# Substitutions in an antibody Fv against a bacterial cytoplasmic protein

The target was a bacterial cytoplasmic protein, or possibly one domain of it. Its binding site combined an aromatic helical face with two neighbouring loops and the start of another helix.

Target sequence: MALAEMRMPFGKYQGRLLIDLPERYVVWFANNGFPEGRLGRMLQTVHAIKVNGLEYLFAPLRHGKTGR

Starting Fv: VH: EVQLVQSGAEVKKPGSSVKVSCKASGGTSSDLKISWVRQAPGQGLEWMGGIDTFLEAINYAQKFQGRVTITADESTSTAYMELSSLRSEDTAVYYCARIPGGRHLSLNLLDSWGQGTLVTVSS VL: NFMLTQPHSVSESPGKTVTISCTRSSGSIDEYYVYWYQQRPGSAPTTVIYRDDERMSGVPDRFSGSIDSSSNSASLTISGLKTEDEADYYCQSAEGDGLFKVFGGGTKLTVL

Predicted structure:
């Protein structure tokens, strides 16, 4: 639930849902450091989802919430 | 090894502005990840803000919001901090410090520091 | 906003052990890592401990970091004190989604 609702609070993708961040951007955090705290833990989870190709599991939640 | 070289000392009048530069050399990445930290005479360290050019993120400490502007020029590997509306209490040594990438996996570590720039604000 | 409170000064004899505390005023010390910096007079700071308890490369084993969740504090411990350890020590932590840095007030270590 939180991954489908949390938005990037800063940077060039500010306001975008964390799950919708480009994979290359999330991989950059994995290579260069994640933020500390809850945001960092969420981005680590998003990284795992993206590198394992599991983004499709969030499509129903996004359609139900954002009308996509 | 990354080296950070700052611009020289400055003497300023109250109400004016100062712009301090911080040139990074010796790194393997074109990204600039720089924090600015100041230290008034006999006082502790105070974080002012920072910039990350890959993330396109600029963050300011609330105390300095509206008076500080942090910029960077990736083509010259140089970050800048400009502080406006200077007061005597802004007299301090201003440091730039680098946030490492890669093997440390942390955006809060400051692993390399510039030599410091003394800014003196006096009438 | 929060503060990190350190003792203003500590002193101890060569060969002994000193501990410098760093207490977080609000929010949990466990939410964000603590970093420790050493600053000798006239010099820029250098990092000694990162991510609570990890030593930077080249830092002697006699420097160690720890967290005490019950007192909402971190500690820097220096054993086998040497006169070269005489410096100011600052803790640092974060807030605001891990982006905003806060330093402690600093502790002057004197080795008598």
């Amino acid at each position: 639930m939180a991954l489908a609702e949390m938005r990037m609070p800063f940077g060039k993708y500010q306001g975008r849902l964390l799950i919708d961040l480009p994979e290359r951007y999330v991989v950059w955090f994995a290579n260069n450091g994640f933020p500390e705290g809850r945001l960092g833990r969420m981005l680590q989870t998003v990284h795992a989802i993206k590198v394992n190709g599991l983004e499709y599991l969030f499509a129903p939640l996004r359609h139900g919430k954002t009308g996509r | 090894e990354v080296q950070l070289v700052q611009s020289g000392a400055e003497v300023k009048k109250p109400g004016s502005s100062v712009k301090v530069s911080c040139k990074a050399s010796g790194g393997t990445s074109s990204d600039l990840k720089i924090s600015w930290v100041r230290q008034a005479p006999g006082q502790g360290l105070e974080w002012m803000g920072g910039i990350d050019t890959f993330l396109e993120a600029i963050n300011y400490a609330q105390k300095f919001q509206g008076r500080v502007t942090i910029t960077a020029d990736e083509s010259t590997s140089t970050a800048y901090m400009e502080l406006s509306s200077l007061r005597s209490e802004d007299t301090a040594v201003y440091y730039c410090a680098r946030i490492p990438g890669g093997r440390h996996l942390s955006l809060n570590l400051l692993d390399s520091w510039g030599q410091g720039t003394l800014v003196t604000v006096s009438s | 906003n929060f503060m990190l409170t350190q003792p203003h000064s500590v002193s101890e004899s060569p060969g002994k052990t000193v501990t410098i505390s760093c207490t977080r005023s609000s929010g949990s010390i466990d939410e964000y890592y603590v970093y420790w910096y050493q600053q000798r007079p006239g010099s820029a700071p250098t990092t000694v401990i990162y991510r609570d308890d990890e030593r930077m490369s080249g830092v002697p084993d006699r420097f160690s970091g720890s967290i005490d969740s019950s007192s909402n504090s971190a500690s820097l411990t220096i054993s086998g004190l040497k006169t070269e350890d005489e410096a100011d020590y600052y803790c640092q932590s974060a807030e605001g989604d891990g982006l905003f840095k806060v330093f402690g007030g600093g502790t002057k270590l004197t080795v008598l």

Binder residues carry the prefix H: for the heavy chain or L: for the light chain, and target residues have no prefix. Numbering runs sequentially along each chain rather than following an antibody scheme. All structures and binding effects described here were predicted by computation, and none was measured.

In the starting model, CDR-H2 lay against the target's helical residues Y25, W28 and F29 and reached the loop carrying F10 and K12. CDR-H3 followed the loop from G33 to E36, while CDR-L1 covered the stretch from E36 to R41. Each trial was built on and compared with the baseline, the best design up to that point.

## 1. H:L107P

H:L107 in CDR-H3 rested against F29, G33, F34 and P35. Proline there was predicted to impair binding severely and was not kept. The variant could not be placed reliably on the target. Proline shortens the side chain's reach and constrains the backbone, and either effect could have spoiled the fit.

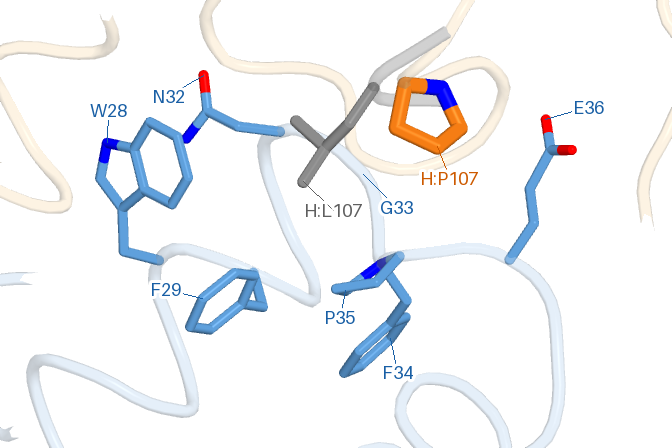
H:L107P laid onto the earlier design's pose near F29 and G33 to P35, with the old side chain gray, the new one orange and target residues blue. Each close-up shows one of several predicted models, with close polar atoms joined by dashes; the discussion ignores those that don't recur across predictions.

## 2. H:F54V

Valine replaced H:F54, a CDR-H2 residue whose ring lay against Y25 and W28. The variant scored far below the baseline and was dropped. Its binding geometry was uncertain, but a short, branched side chain probably could not cover both aromatic residues as phenylalanine had.

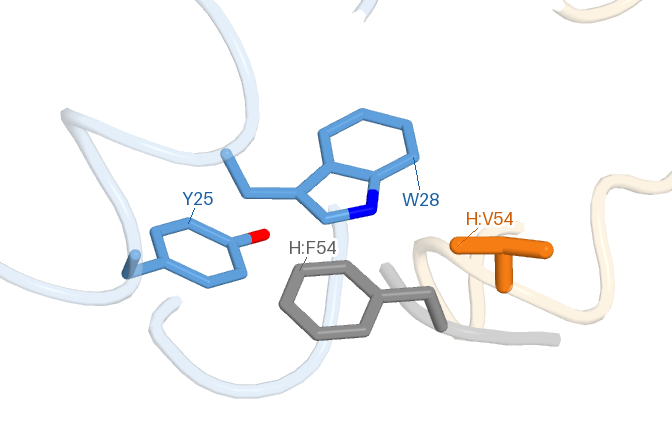
H:F54V beside target residues Y25 and W28.

## 3. H:A57K

This substitution put lysine at H:A57, whose methyl group touched F10. It underperformed badly in silico, so alanine stayed. No dependable model of the complex emerged. A long, charged side chain may have been hard to accommodate against the nonpolar ring.

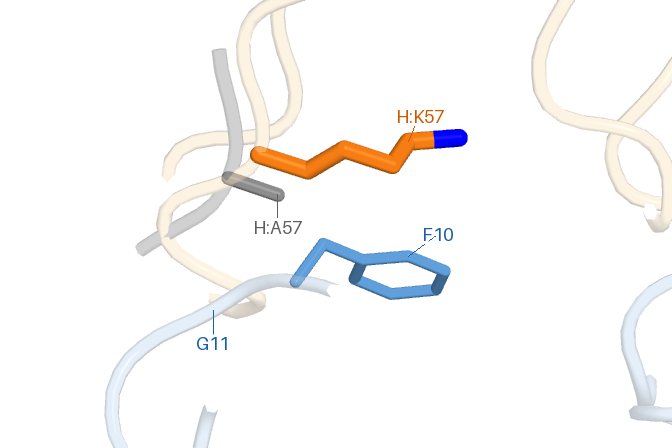
H:A57K with target residues F10 and G11.

## 4. H:F54P + H:L107M

Two hydrophobic residues changed together: H:F54, which met Y25 and W28, and H:L107, which met F29 and G33 to P35. The pair scored below the baseline and was set aside. Its contacts could not be established, and neither substitution could be blamed separately. Why the loss was smaller than with H:F54V alone remained unexplained.

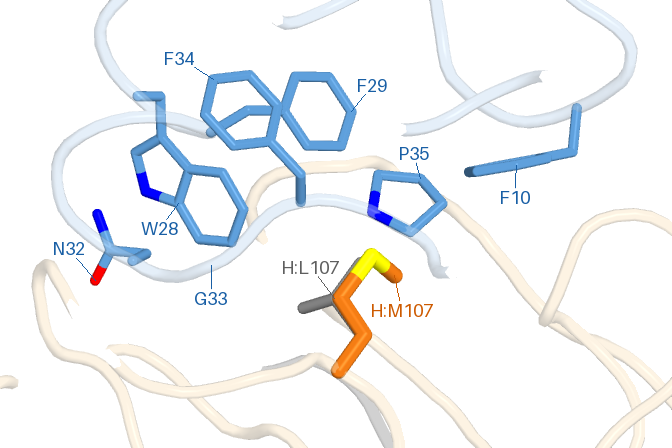
The H:L107M substitution among target residues including F29, G33, F34 and P35.

## 5. H:G102T

H:G102 in CDR-H3, which only grazed N31 and N32, became threonine. The change was predicted to impair binding, and glycine was retained. The variant's placement was uncertain. The loop may have needed glycine's backbone freedom, or lacked room for a branched side chain.

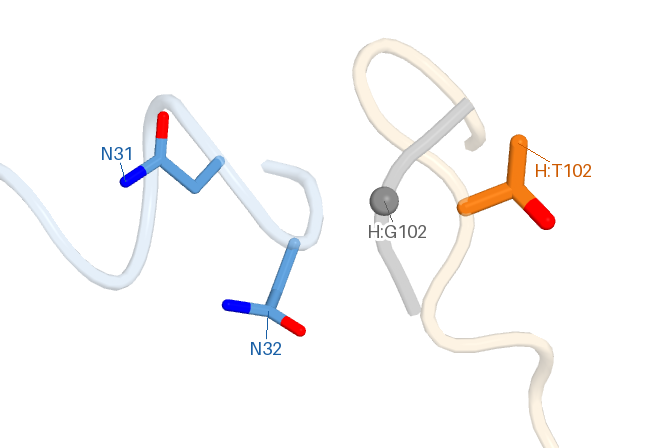
H:G102T near target residues N31 and N32.

## 6. H:N108G + L:D53N

This trial changed H:N108, which lay against E36 and hydrogen-bonded to it, and L:D53, a CDR-L2 residue with no consistent target contact. The combination scored far below the baseline and was discarded. It gave no trustworthy bound structure. Removing an amide partner of E36 was a plausible cause, although neither substitution was tested alone.

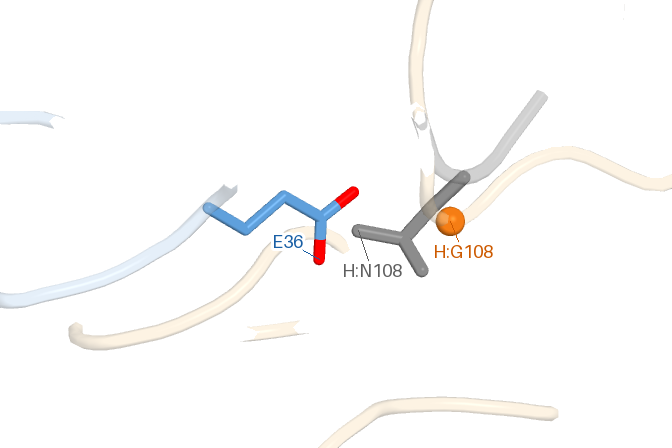
H:N108G next to target residue E36.

## 7. H:F54L

Leucine took the place of the H:F54 ring against Y25 and W28. A large loss of binding was predicted, and the baseline stood. The new contacts could not be determined, but together with the valine result this suggested that hydrophobicity alone did not replace a flat aromatic surface.

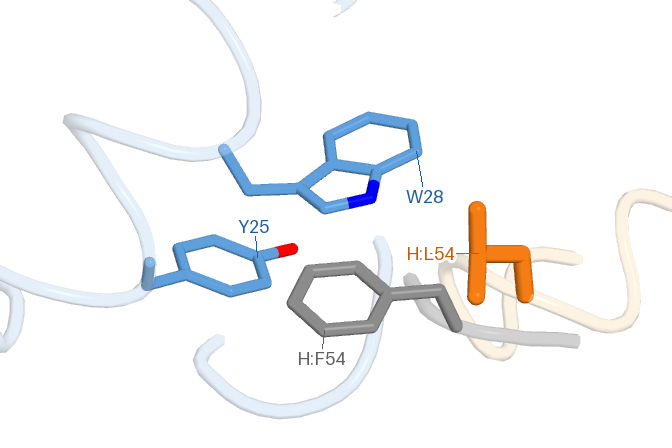
H:F54L with target residues Y25 and W28.

## 8. H:A57M

H:A57, in contact with F10, was changed to methionine. This variant underperformed in silico and was not adopted. It had no reliably modelled position on the target. Since both methionine and lysine lost ground, space was probably limited here, and lysine's charge may have added to its larger penalty.

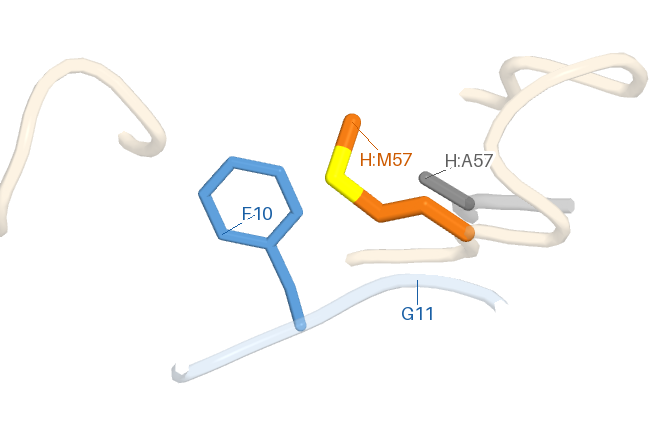
H:A57M beside target residues F10 and G11.

## 9. L:D30T

Threonine replaced L:D30, a CDR-L1 residue without a persistent target contact. The substitution was predicted to improve binding and entered the baseline. L:T30 made no steady contact either, although L:D97 in CDR-L3 now touched F10. An indirect effect on loop shape or local charge was possible, but the contacts did not establish a cause.

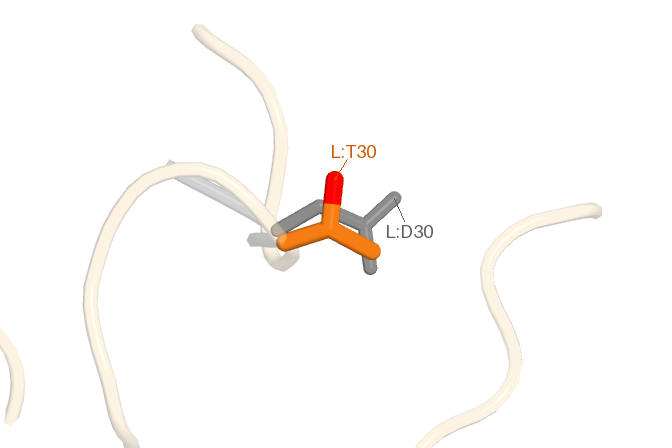
L:D30T, with no target residue close enough to be drawn.

## 10. H:D52T

H:D52 in CDR-H2, which sat against W28, became threonine. The variant scored above the baseline and replaced it, carrying L:D30T along. H:T52 kept the W28 contact. The likely benefit was chemical, since a neutral side chain with a methyl group is easier to bury against an indole ring than a carboxylate.

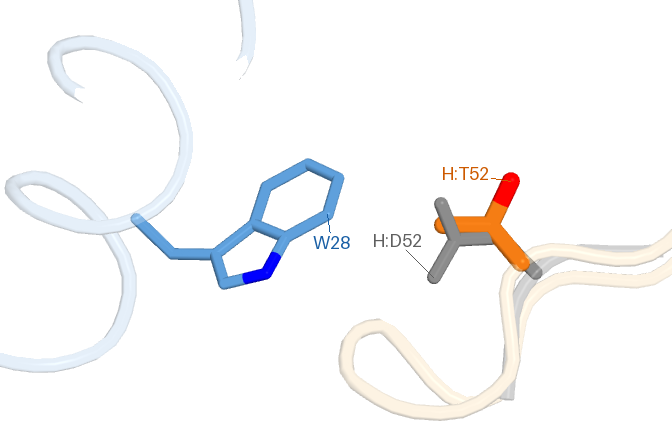
H:D52T against target residue W28.

## 11. H:T52W

The newly installed H:T52, touching W28, was exchanged for tryptophan. Predicted binding was essentially unchanged, so threonine remained. Despite its size, H:W52 only brushed W28, and the hydrogen bond from H:D31 to W28 disappeared. The extra bulk apparently brought no useful packing.

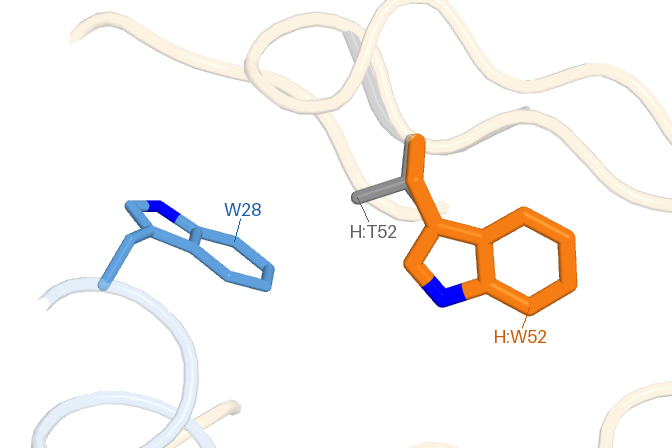
H:T52W with target residue W28.

## 12. H:T52I + L:F100T

Isoleucine replaced H:T52 beside W28, while threonine replaced L:F100, a CDR-L3 residue with no sustained target contact. The pair outperformed the baseline in silico, and both substitutions were carried forward.

H:I52 lay against W28, and L:T100 had no regular contact. CDR-H3 also shifted its interactions: H:L105 settled against N32 and G33, while backbone hydrogen bonds from H:G102 to N31 and N32, and from H:R103 to N31, were lost. A more hydrophobic neighbour for W28 was a reasonable explanation, but the gain could not be assigned to either substitution.

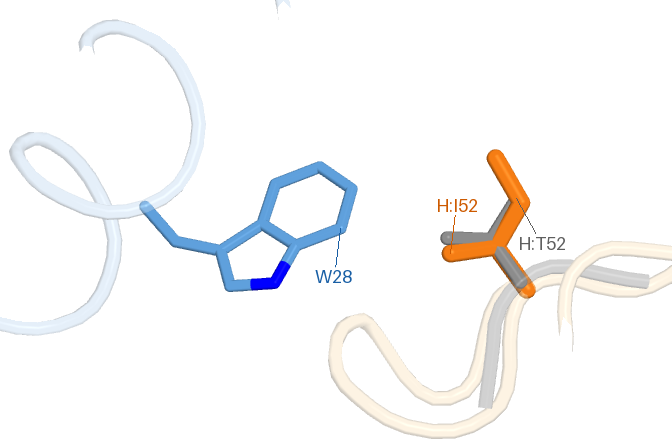
The H:T52I substitution beside target residue W28.

## 13. H:F54S

Serine was tried at H:F54, which in this baseline touched R24 as well as Y25 and W28. The variant scored below the baseline and was not kept.

H:S54 retained only the W28 contact. The H:D31 hydrogen bond to W28 and the H:L105 contacts were lost, while H:G102 and H:R103 gained hydrogen bonds to N32 and N31, respectively. These polar interactions apparently did not make up for the missing ring.

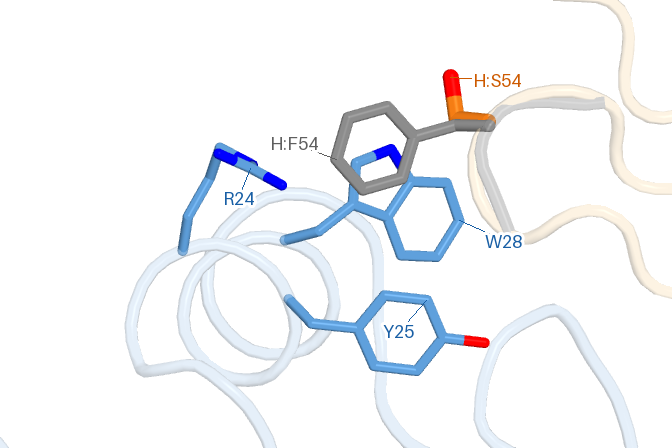
H:F54S near target residues R24, Y25 and W28.

## 14. H:L105V

H:L105, resting on N32 and G33, was shortened to valine. The result scored about level with the baseline, which kept leucine. H:V105 made only glancing contact with N32 to F34, and H:F54 lost touch with R24. Meanwhile, H:G102 gained a backbone hydrogen bond to N32, and H:S106 lay against and hydrogen-bonded to E36. These gains may have offset the losses.

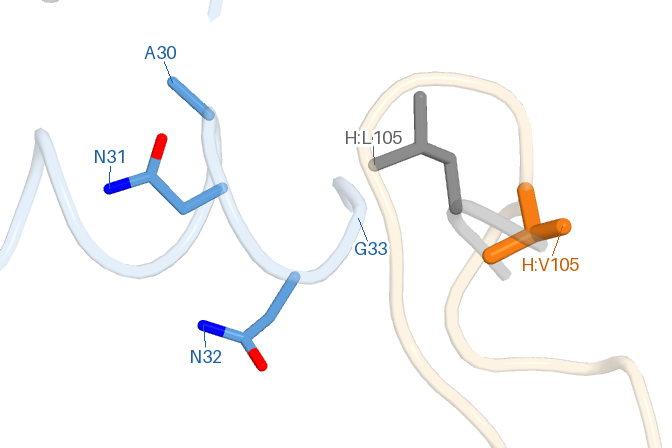
H:L105V alongside target residues A30 to G33.

## 15. H:S106H

Histidine replaced H:S106, which lightly touched N32, G33 and E36. No appreciable change in binding was predicted, and serine stayed. H:H106 hydrogen-bonded to the F34 backbone and leaned on E36. H:G102 and H:R103 gained backbone hydrogen bonds along N31 to G33, but H:L105 lost its contacts. Again, CDR-H3 seemed to trade one set of interactions for another of similar value.

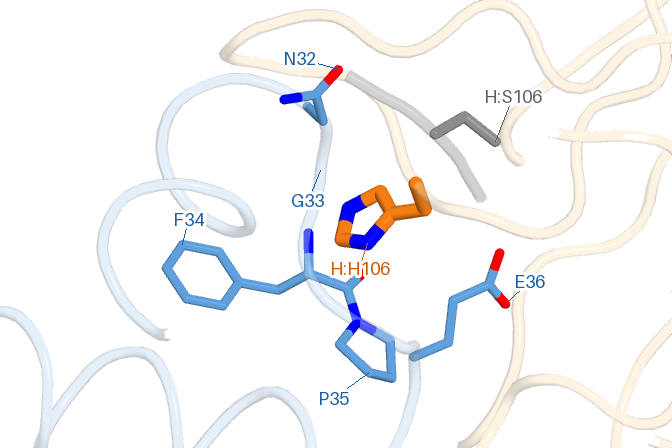
H:S106H with target residues N32 to E36.

## 16. H:F54L

The substitution from trial 7 was repeated on the current baseline, where H:F54 contacted R24, Y25 and W28. It underperformed by a wide margin in silico and was dropped.

H:L54 reached only W28, and both the H:D31 hydrogen bond to W28 and the H:E56 salt bridge with K12 were lost. Phenylalanine probably helped seat the surrounding interface as well as covering the helix. Size alone could not explain the pattern, because the smaller serine had cost less.

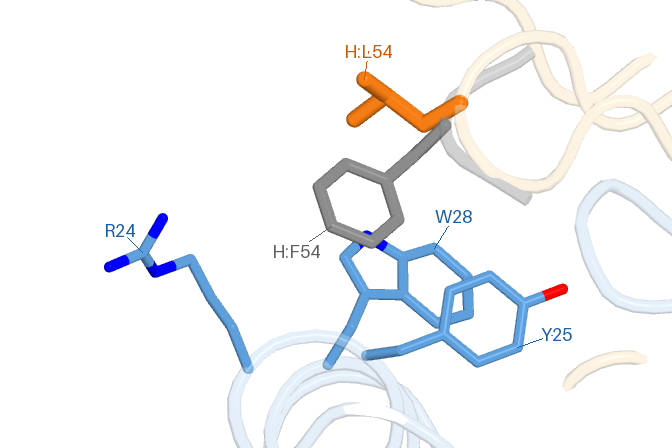
H:F54L beside target residues R24, Y25 and W28.

## 17. L:D97E

L:D97, which touched F10, was lengthened to glutamate. The variant roughly matched the baseline in silico and was not adopted. L:E97 met P9 instead. H:G102 gained backbone hydrogen bonds to N31 and N32, H:L105 lost its contacts, and H:S106 hydrogen-bonded to E36 while H:N108 ceased to. The position appeared to tolerate either acidic side chain.

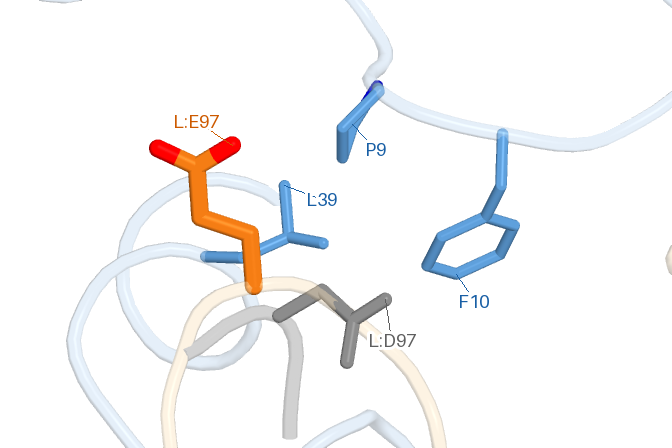
L:D97E near target residues P9, F10 and L39.

## 18. L:Y32F

This substitution removed the hydroxyl from L:Y32, whose ring lay over E36 and G37. It scored about the same as the baseline, so tyrosine was retained. L:F32 made the same contacts, suggesting that the hydroxyl contributed little.

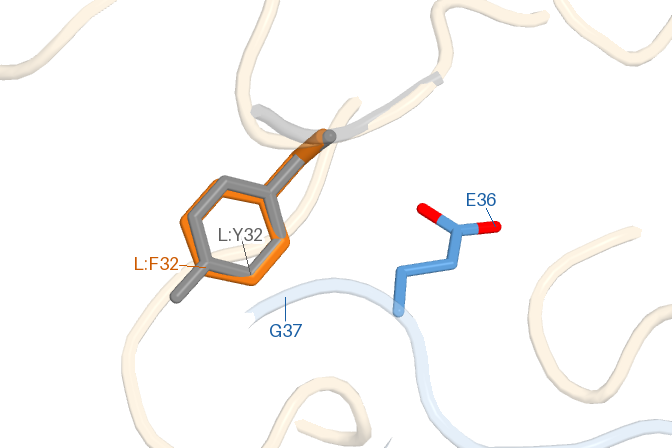
L:Y32F with target residues E36 and G37.

## The final design

The best design overall came from trial 12 and differed from the start by H:D52I + L:D30T + L:F100T. It scored far above the starting Fv in predicted binding, and its interface was modelled with confidence.

Final Fv: VH: EVQLVQSGAEVKKPGSSVKVSCKASGGTSSDLKISWVRQAPGQGLEWMGGIITFLEAINYAQKFQGRVTITADESTSTAYMELSSLRSEDTAVYYCARIPGGRHLSLNLLDSWGQGTLVTVSS VL: NFMLTQPHSVSESPGKTVTISCTRSSGSITEYYVYWYQQRPGSAPTTVIYRDDERMSGVPDRFSGSIDSSSNSASLTISGLKTEDEADYYCQSAEGDGLTKVFGGGTKLTVL

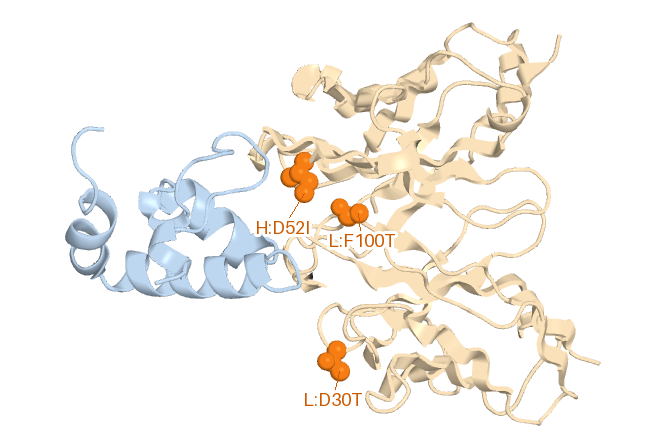
The whole final complex, with the target pale blue, the binder pale orange and the side chains that differ from the start shown as orange spheres.

## What the target wants from a binder

The predictions favored closely fitting nonpolar side chains against the target's aromatic helix. Phenylalanine at H:54 spanned R24, Y25 and W28, and every variant that replaced it scored lower. At H:52, beside W28, they favored a neutral, medium-sized residue: threonine outperformed aspartate, isoleucine belonged to the best design, and tryptophan added nothing. H:L55 also covered this helix and paired with the K12 backbone, though it was never varied.

In CDR-H3, the predictions supported keeping leucine at H:107 against F29 and the adjoining loop, and probably a hydrogen-bonding side chain at H:108 for E36. L:Y33 and L:Y35 also bonded to E36, and L:E31 formed a salt bridge with R41, but these roles rested on modelled contacts alone. Threonine was preferred to aspartate at L:30 despite making no steady contact.

The changes to avoid, on this computed evidence, were loss of the ring at H:54, long side chains in place of alanine at H:57, threonine in place of glycine at H:102, and proline at H:107. The substitutions tried at H:105, H:106, L:32 and L:97 were tolerated without benefit, and extra hydrogen bonds along CDR-H3 did not improve predicted binding when they came at the expense of other contacts.